# Side-chain replacements in a minibinder against a PD-(D/E)XK nuclease domain-containing protein

## The starting design

The starting design was a 90-residue minibinder that laid its second and third helices against the target, a PD-(D/E)XK nuclease domain-containing protein.

Target sequence: MTHIPNTHGGGAKTNKNGLRFEQTTSLKDALQYHNFILNPISSNRKSIGYEVYNEQKLIGYSVPKHALYSCFLAPRGIDYRQYNSKQWLPDECFINEITKTAFIIEKKFQSESGSVDEKLPGCHFKKQEYEKLFSPLGYSVVFIYVFNDWFQHSMYRDTLQYIANMECYYFFNEIPLDILQLK

Starting binder: MEKKIKKLRKKADKLEKEVKKLRKKKGDKYSNEANEIEYAIMNLLIAAKKYEELVAAGASSKELEALGSIIEAMETQLKKLEKLLKRMLQ

A model of the two together, with the target as the first chain:
Amino acid sequence: MTHIPNTHGGGAKTNKNGLRFEQTTSLKDALQYHNFILNPISSNRKSIGYEVYNEQKLIGYSVPKHALYSCFLAPRGIDYRQYNSKQWLPDECFINEITKTAFIIEKKFQSESGSVDEKLPGCHFKKQEYEKLFSPLGYSVVFIYVFNDWFQHSMYRDTLQYIANMECYYFFNEIPLDILQLK
Amino acid sequence: MEKKIKKLRKKADKLEKEVKKLRKKKGDKYSNEANEIEYAIMNLLIAAKKYEELVAAGASSKELEALGSIIEAMETQLKKLEKLLKRMLQ
């Protein structure tokens, strides 16, 4: 007698290719595909930040990981050590200069159950940590998970509900550019 | 936005019924896709409720605009999922 399936890897549609997930969730690539101009910001860090232009108008910044600090926060007088005990590094970060909103994007890829599941509810705490850095500059913070297909499994219903109840948001397999308030 | 939220709630109700129909008609074949649609609806309904709470509390226009754009992105995603759902029901 077959057991009720414990769907290791979430069934036939689980995206098992982490490289493809990174390609389809690249903020830089999505912005360029939609004809935004990205000009690199000079930095000695591994992560490159970009000024983002709609035609000739600066509309924001793409500042992943260390670029958030080196290209945006530090030049504006924010030393993270005065606010947080840890330097949080977002997978993607878009800062909309028109609306003064910072979008923090964490990408989660799995092909089977793992210890990451227990960390997902921490989104509210992380959002608050970013809010401490941005509120002195007058920016609000939006925190978003981007998941691969694995997280569509029914075992995540309570976790996803909690994330949304904590005023964080989730999307699957892509960064929806509409969320970034680009018009 | 309040008109849009009312319309989106009606669409969510319709989609929930169609997802039940999908599960009944196709069994477990599309269970991940059915879950994705239900999760997108949940995301939207919770955001919509929060938007209405912020309006009632007199929240700033900046807060309302930010959440409004998130709801619009969810609407766009739901429209894509509605098209997928129609194909799966065929």
């Amino acid at each position: 007698m077959t057991h009720i399936p414990n769907t290791h890897g979430g069934g036939a549609k689980t995206n098992k290719n982490g490289l493809r997930f990174e390609q389809t969730t690249s903020l830089k690539d999505a912005l360029q595909y939609h004809n935004f101009i990205l000009n690199p910001i000079s930095s000695n860090r591994k992560s490159i930040g970009y000024e983002v232009y709609n035609e000739q108008k600066l509309i924001g910044y793409s500042v992943p990981k260390h670029a958030l600090y080196s290209c945006f926060l530090a030049p504006r007088g924010i030393d993270y050590r005065q606010y947080n005990s840890k330097q949080w590094l977002p997978d993607e970060c878009f800062i909309n200069e028109i609306t003064k909103t910072a979008f923090i994007i964490e990408k989660k890829f799995q092909s089977e159950s793992g210890s990451v599941d227990e960390k997902l509810p921490g989104c509210h705490f992380k959002k608050q940590e970013y809010e401490k850095l941005f509120s002195p500059l007058g920016y609000s913070v939006v925190f978003i998970y981007v998941f691969n297909d694995w997280f569509q499994h029914s075992m995540y219903r309570d976790t996803l509900q909690y994330i949304a109840n904590m005023e964080c948001y989730y999307f699957f397999n892509e960064i929806p550019l509409d969320i970034l308030q680009l018009k | 936005m309040e008109k849009k939220i009312k319309k989106l709630r009606k669409k969510a109700d319709k989609l929930e019924k169609e997802v039940k129909k999908l599960r009944k008609k196709k069994g477990d074949k599309y269970s991940n896709e059915a879950n994705e649609i239900e999760y997108a609806i949940m995301n939207l309904l919770i955001a919509a409720k929060k938007y209405e709470e912020l309006v009632a509390a007199g929240a700033s226009s900046k807060e309302l605009e930010a959440l409004g754009s998130i709801i619009e992105a969810m609407e766009t995603q739901l429209k894509k999922l509605e098209k997928l759902l129609k194909r799966m029901l065929q």

On binder helix 2, Tyr39 sat among target Gln152, Arg157, Leu160, Tyr170 and Phe172. Farther along, binder Met42 and Ile46 lay against a target helix, and Lys50 paired with target Glu167. On helix 3, Ile70, Ala73 and Met74 covered a largely nonpolar patch including target Val142, Tyr169, Phe171 and Ile179.

All structures and binding effects here were computed, not measured, and may be mistaken. Each trial was compared with the parent sequence, the best design up to that point.

## Trial 1: Y39I and L67M

The pair Y39I and L67M ranked far lower than the starting design. Binder Ile39 kept tyrosine's neighbours but lost the hydrogen bonds to target His153, Arg157 and Tyr170, and nearby helix 2 residues lost hydrogen bonds too. Binder Met67 touched target Tyr169 as leucine had, making position 39 the likelier cause, though neither replacement was isolated.

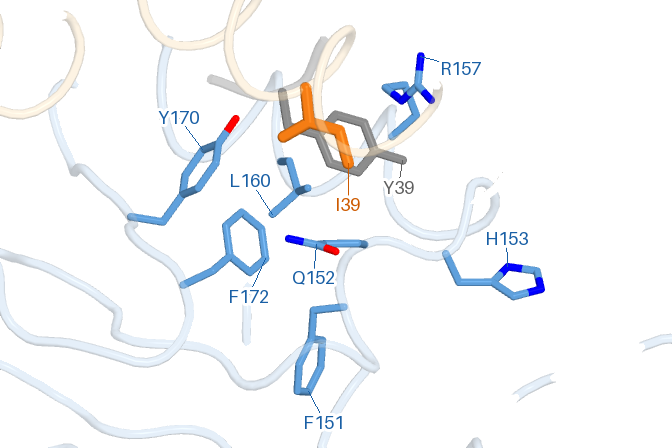
Y39I near target His153, Arg157 and Tyr170, with the old side chain gray, the new one orange and target residues blue. In every panel, a dashed line is a polar contact in that particular model; only those that persist from model to model count as bonds in the text.

## Trial 2: M42T and K50H

Together, M42T and K50H were predicted to destabilize the complex greatly. Binder Met42 had reached target Leu160 and Gln161, whereas the shorter threonine only grazed Gln161. Binder His50 stayed beside target Glu167 but, being mostly uncharged, formed no salt bridge. Either loss could have mattered.

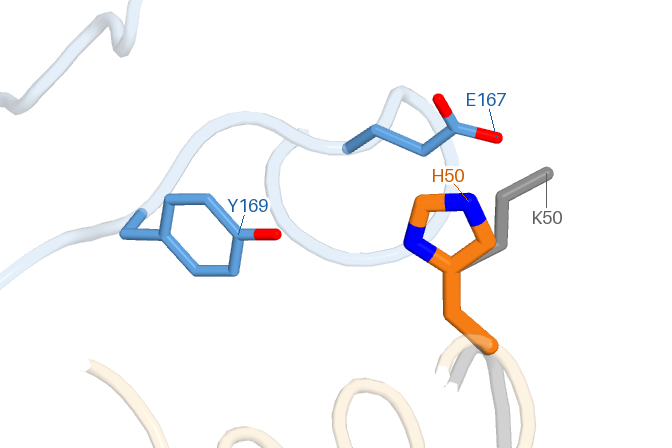
K50H beside target Glu167 and Tyr169.

## Trial 3: S69E and Q77S

With S69E and Q77S, the design was expected to be a weaker binder. Binder Glu69 retained serine's contact with target Gln181. Binder Ser77, shorter than glutamine, lost the hydrogen bond to target Glu174 and most of the contact with Phe171. Binder Lys62 also let go of target Lys100 and Gly138, so no single cause could be assigned.

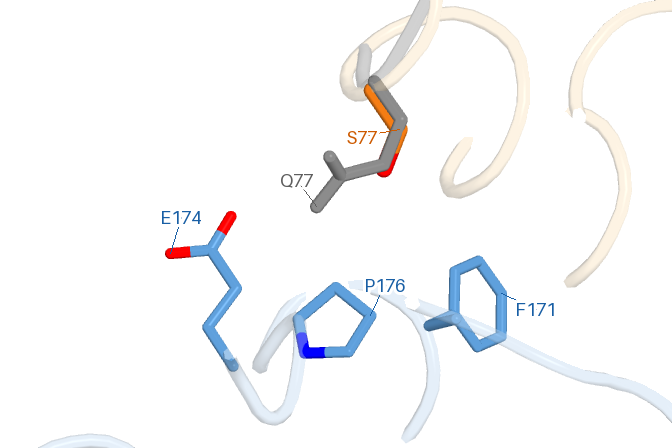
Q77S with target Phe171, Glu174 and Pro176.

## Trial 4: M42R and A47M

The variant carrying M42R and A47M was far inferior by the score. Binder Met47 gained contact with target Ala164 and Tyr169, but Arg42 left target Leu160 and Gln161 for Arg157. Trading nonpolar packing for a neighbour of like charge may have been costly, although the added bulk at 47 could also have disturbed the fit.

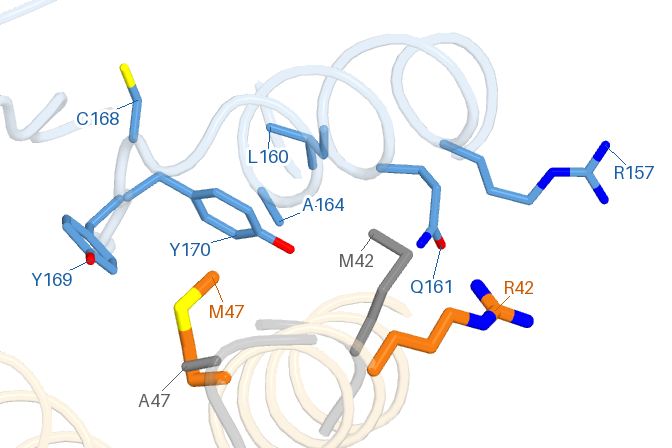
M42R and A47M among target Arg157, Leu160, Gln161, Ala164 and Tyr169.

## Trial 5: Y39D

Y39D made the design much less likely to bind, by the model. Binder Asp39 formed a salt bridge with target Arg157 and still touched Leu160, but gave up the ring's packing against Gln152, Tyr170 and Phe172 and the hydrogen bonds to the His153 and Arg157 backbone. A charge pair apparently could not substitute for a large ring with a polar tip.

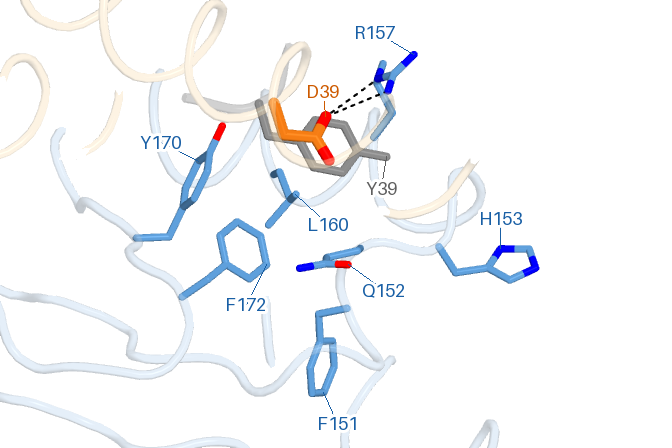
Y39D among target Gln152, Arg157, Leu160, Tyr170 and Phe172.

## Trial 6: S69G and T76N

Combining S69G with T76N gave a design that ranked higher, and it became the parent sequence. Binder Asn76 preserved threonine's hydrogen bond to target Asp178. Binder Gly69 scarcely met target Gln181, which now hydrogen-bonded to the backbone of binder Ala66, while binder Lys62 lost its hydrogen bonds. Removing the serine side chain may have made room for Gln181, but neither replacement was tested alone.

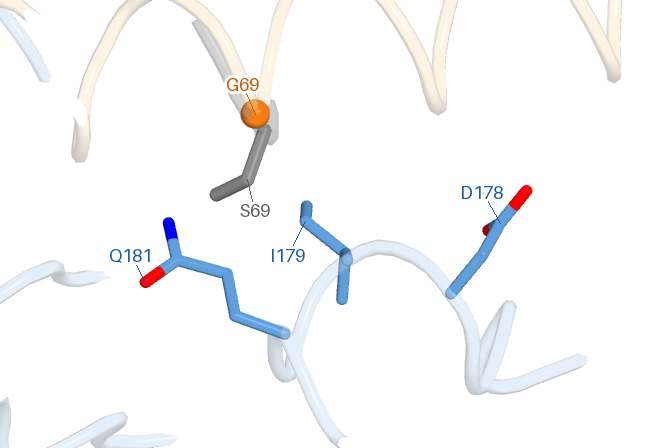
S69G near target Asp178, Ile179 and Gln181.

## Trial 7: E36T

E36T ranked lower than the new parent sequence. Binder Thr36 hydrogen-bonded to target Gln152, as glutamate had, and also touched Pro5, so the local contacts did not explain the decline. Elsewhere, binder Arg23 came close to target Arg157, a possible source of repulsion.

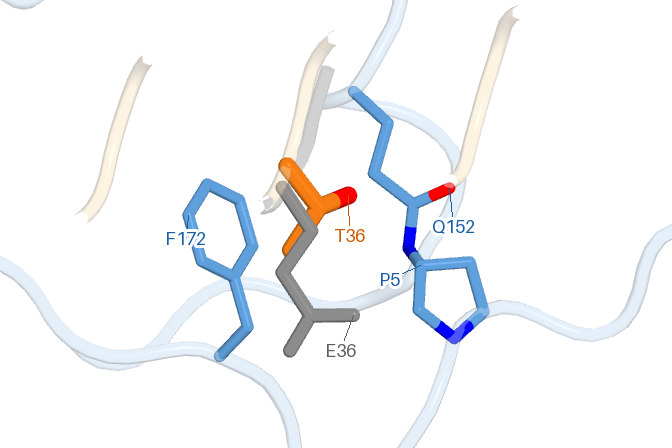
E36T with target Pro5, Gln152 and Phe172.

## Trial 8: M42T and K80Y

A much weaker binder was expected from M42T with K80Y. Binder Thr42 made no lasting contact, abandoning target Leu160 and Gln161. The backbone of binder Asn43 lost its hydrogen bond to target Tyr170, as in both earlier variants lacking Met42. Binder Lys80 had only brushed target Glu174 in this parent sequence, and tyrosine met target His8 instead.

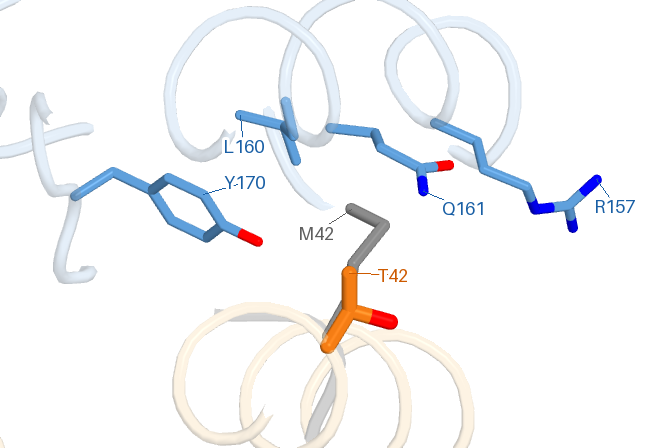
M42T near target Arg157, Leu160, Gln161 and Tyr170.

## Trial 9: N76D

N76D was predicted to destabilize the complex. The amide of binder Asn76 had hydrogen-bonded to target Asp178. Aspartate, similar in shape, lost that bond and placed one negative charge beside another, which probably accounted for the decline.

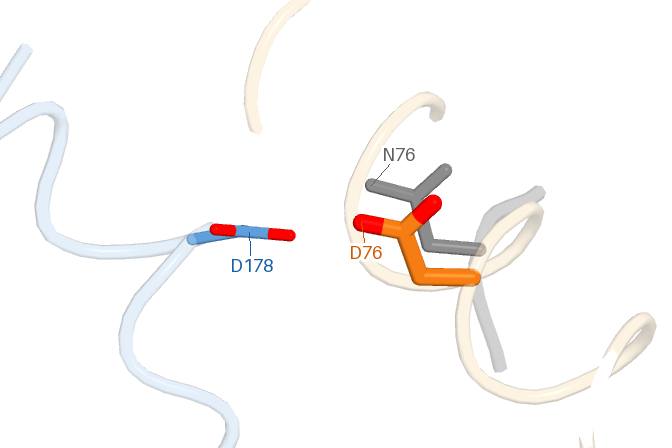
N76D beside target Asp178.

## Trial 10: L84I

L84I ranked about level with the parent sequence and was not kept. Neither leucine nor isoleucine at binder position 84 touched the target consistently, so this conservative replacement presumably had little to alter.

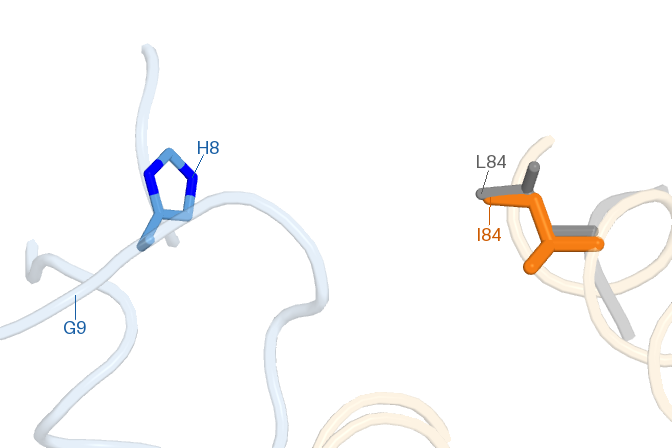
L84I with target His8 and Gly9.

## Trial 11: K80Y

On its own, K80Y was inferior by the score. Binder Tyr80 lay against target His3, Gly9 and Gly10, but these contacts near the amino terminus may have been worth less than a positive charge near target Glu174. The fall had been larger when M42T accompanied it in the same parent sequence, suggesting that losing Met42 carried its own cost.

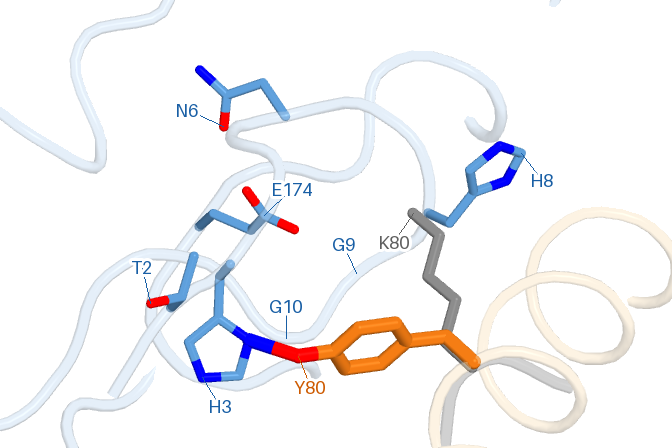
K80Y among target His3, Gly9, Gly10 and Glu174.

## Trial 12: N43E

N43E was predicted to stabilize the complex and was carried forward. Binder Glu43 still touched target Tyr170 and hydrogen-bonded to its backbone, and it now reached Tyr169 as well. Binder Asn32 gained contact with target Gln152, and binder Glu36 with target Phe172. The longer side chain and broader packing seemingly outweighed the losses, which included the hydrogen bond from binder Tyr39 to target Arg157.

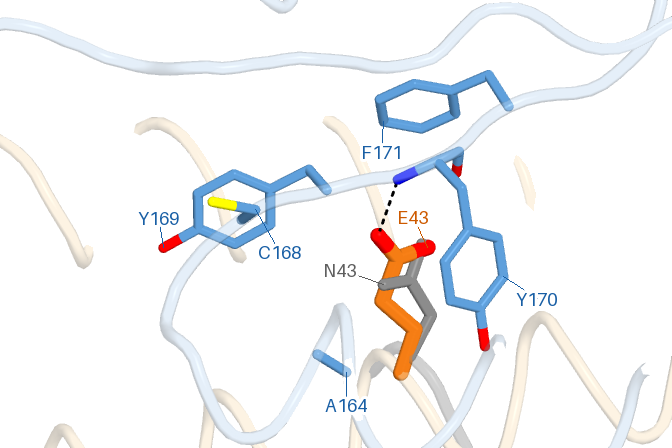
N43E beside target Tyr169, Tyr170 and Phe171.

## Trial 13: I70T

By the model, I70T left the design far less likely to bind. Binder Ile70 had nestled among target Val142, Tyr169 and Ile179, a nonpolar setting that would plausibly disfavor the smaller, polar threonine. The variant could not be placed reliably on the target, so its contacts were unknown.

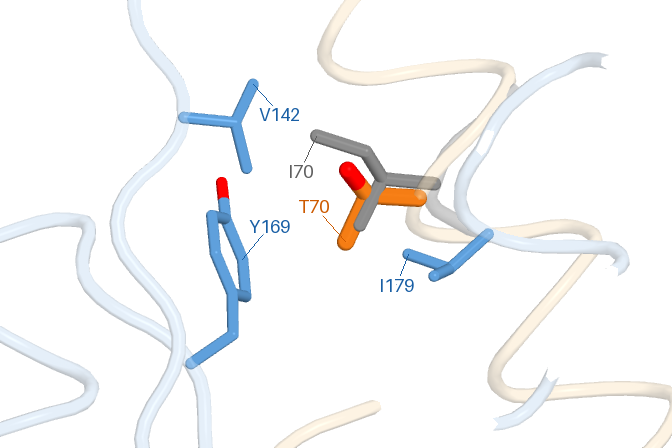
I70T, overlaid on the parent sequence's pose, with target Val142, Tyr169 and Ile179.

## Trial 14: K50Y

The K50Y variant ranked far lower. Binder Lys50 had formed a salt bridge with target Glu167, which an uncharged ring could not reproduce. That loss was a reasonable but tentative explanation, since no trustworthy arrangement of the complex emerged.

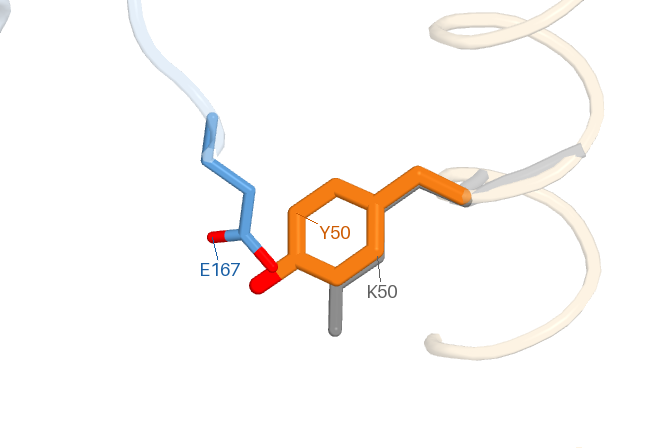
K50Y, overlaid on the parent sequence's pose, beside target Glu167.

## Trial 15: K50R

With K50R, predicted binding was essentially unchanged, and lysine stayed. Binder Arg50 maintained both the packing and the salt bridge with target Glu167. Alongside the histidine and tyrosine variants, this suggested that positive charge mattered more here than exact shape.

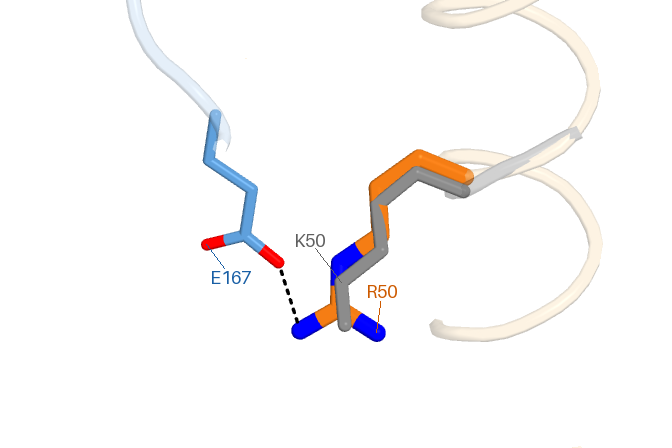
K50R beside target Glu167.

## Trial 16: A66I

A66I was expected to give a stronger binder and was kept. Binder Ala66 had only skimmed target Gln181 in the parent sequence, whereas Ile66 hydrogen-bonded to it through the binder backbone. Binder Lys62 also regained its hydrogen bonds to the backbone of target Lys100 and Gly138. Since isoleucine's side chain cannot form hydrogen bonds, it may have helped by adjusting how helix 3 sat.

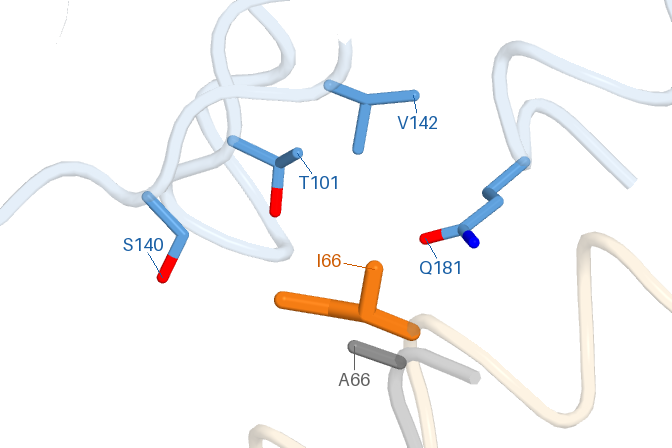
A66I near target Thr101, Ser140, Val142 and Gln181.

## The final design

The best design came from trial 16 and carried N43E, A66I, S69G and T76N. It ranked far higher than the starting design, and its interface was predicted with confidence.

Final binder: MEKKIKKLRKKADKLEKEVKKLRKKKGDKYSNEANEIEYAIMELLIAAKKYEELVAAGASSKELEILGGIIEAMENQLKKLEKLLKRMLQ

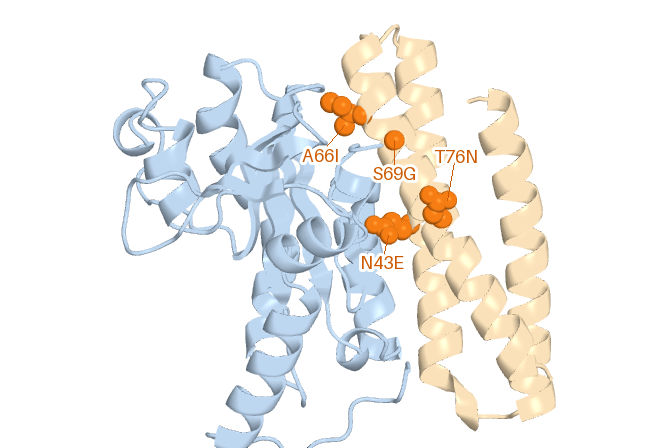
The whole final complex, with the target pale blue, the binder pale orange and the side chains that differ from the start as orange spheres.

## What this target wants from a binder

On binder helix 2, the predictions favored tyrosine at 39, combining ring packing with hydrogen bonding, and methionine at 42 against target Leu160 and Gln161. They preferred glutamate to asparagine at 43, beside target Tyr169 and Tyr170, and lysine or arginine at 50, opposite target Glu167.

On helix 3, they favored nonpolar isoleucine at 70 and at 66, and a neutral hydrogen-bond donor at 76 facing target Asp178, with Asn76 and Gly69 supported as a pair. Near target Glu174, lysine at 80 was preferred, and less certainly glutamine at 77.

The predictions argued against shrinking the side chains at binder positions 39, 42 and 70, removing the positive charge at 50, or placing an acid next to target Asp178. New contacts were no guarantee of a better rank when they came at the expense of these interactions.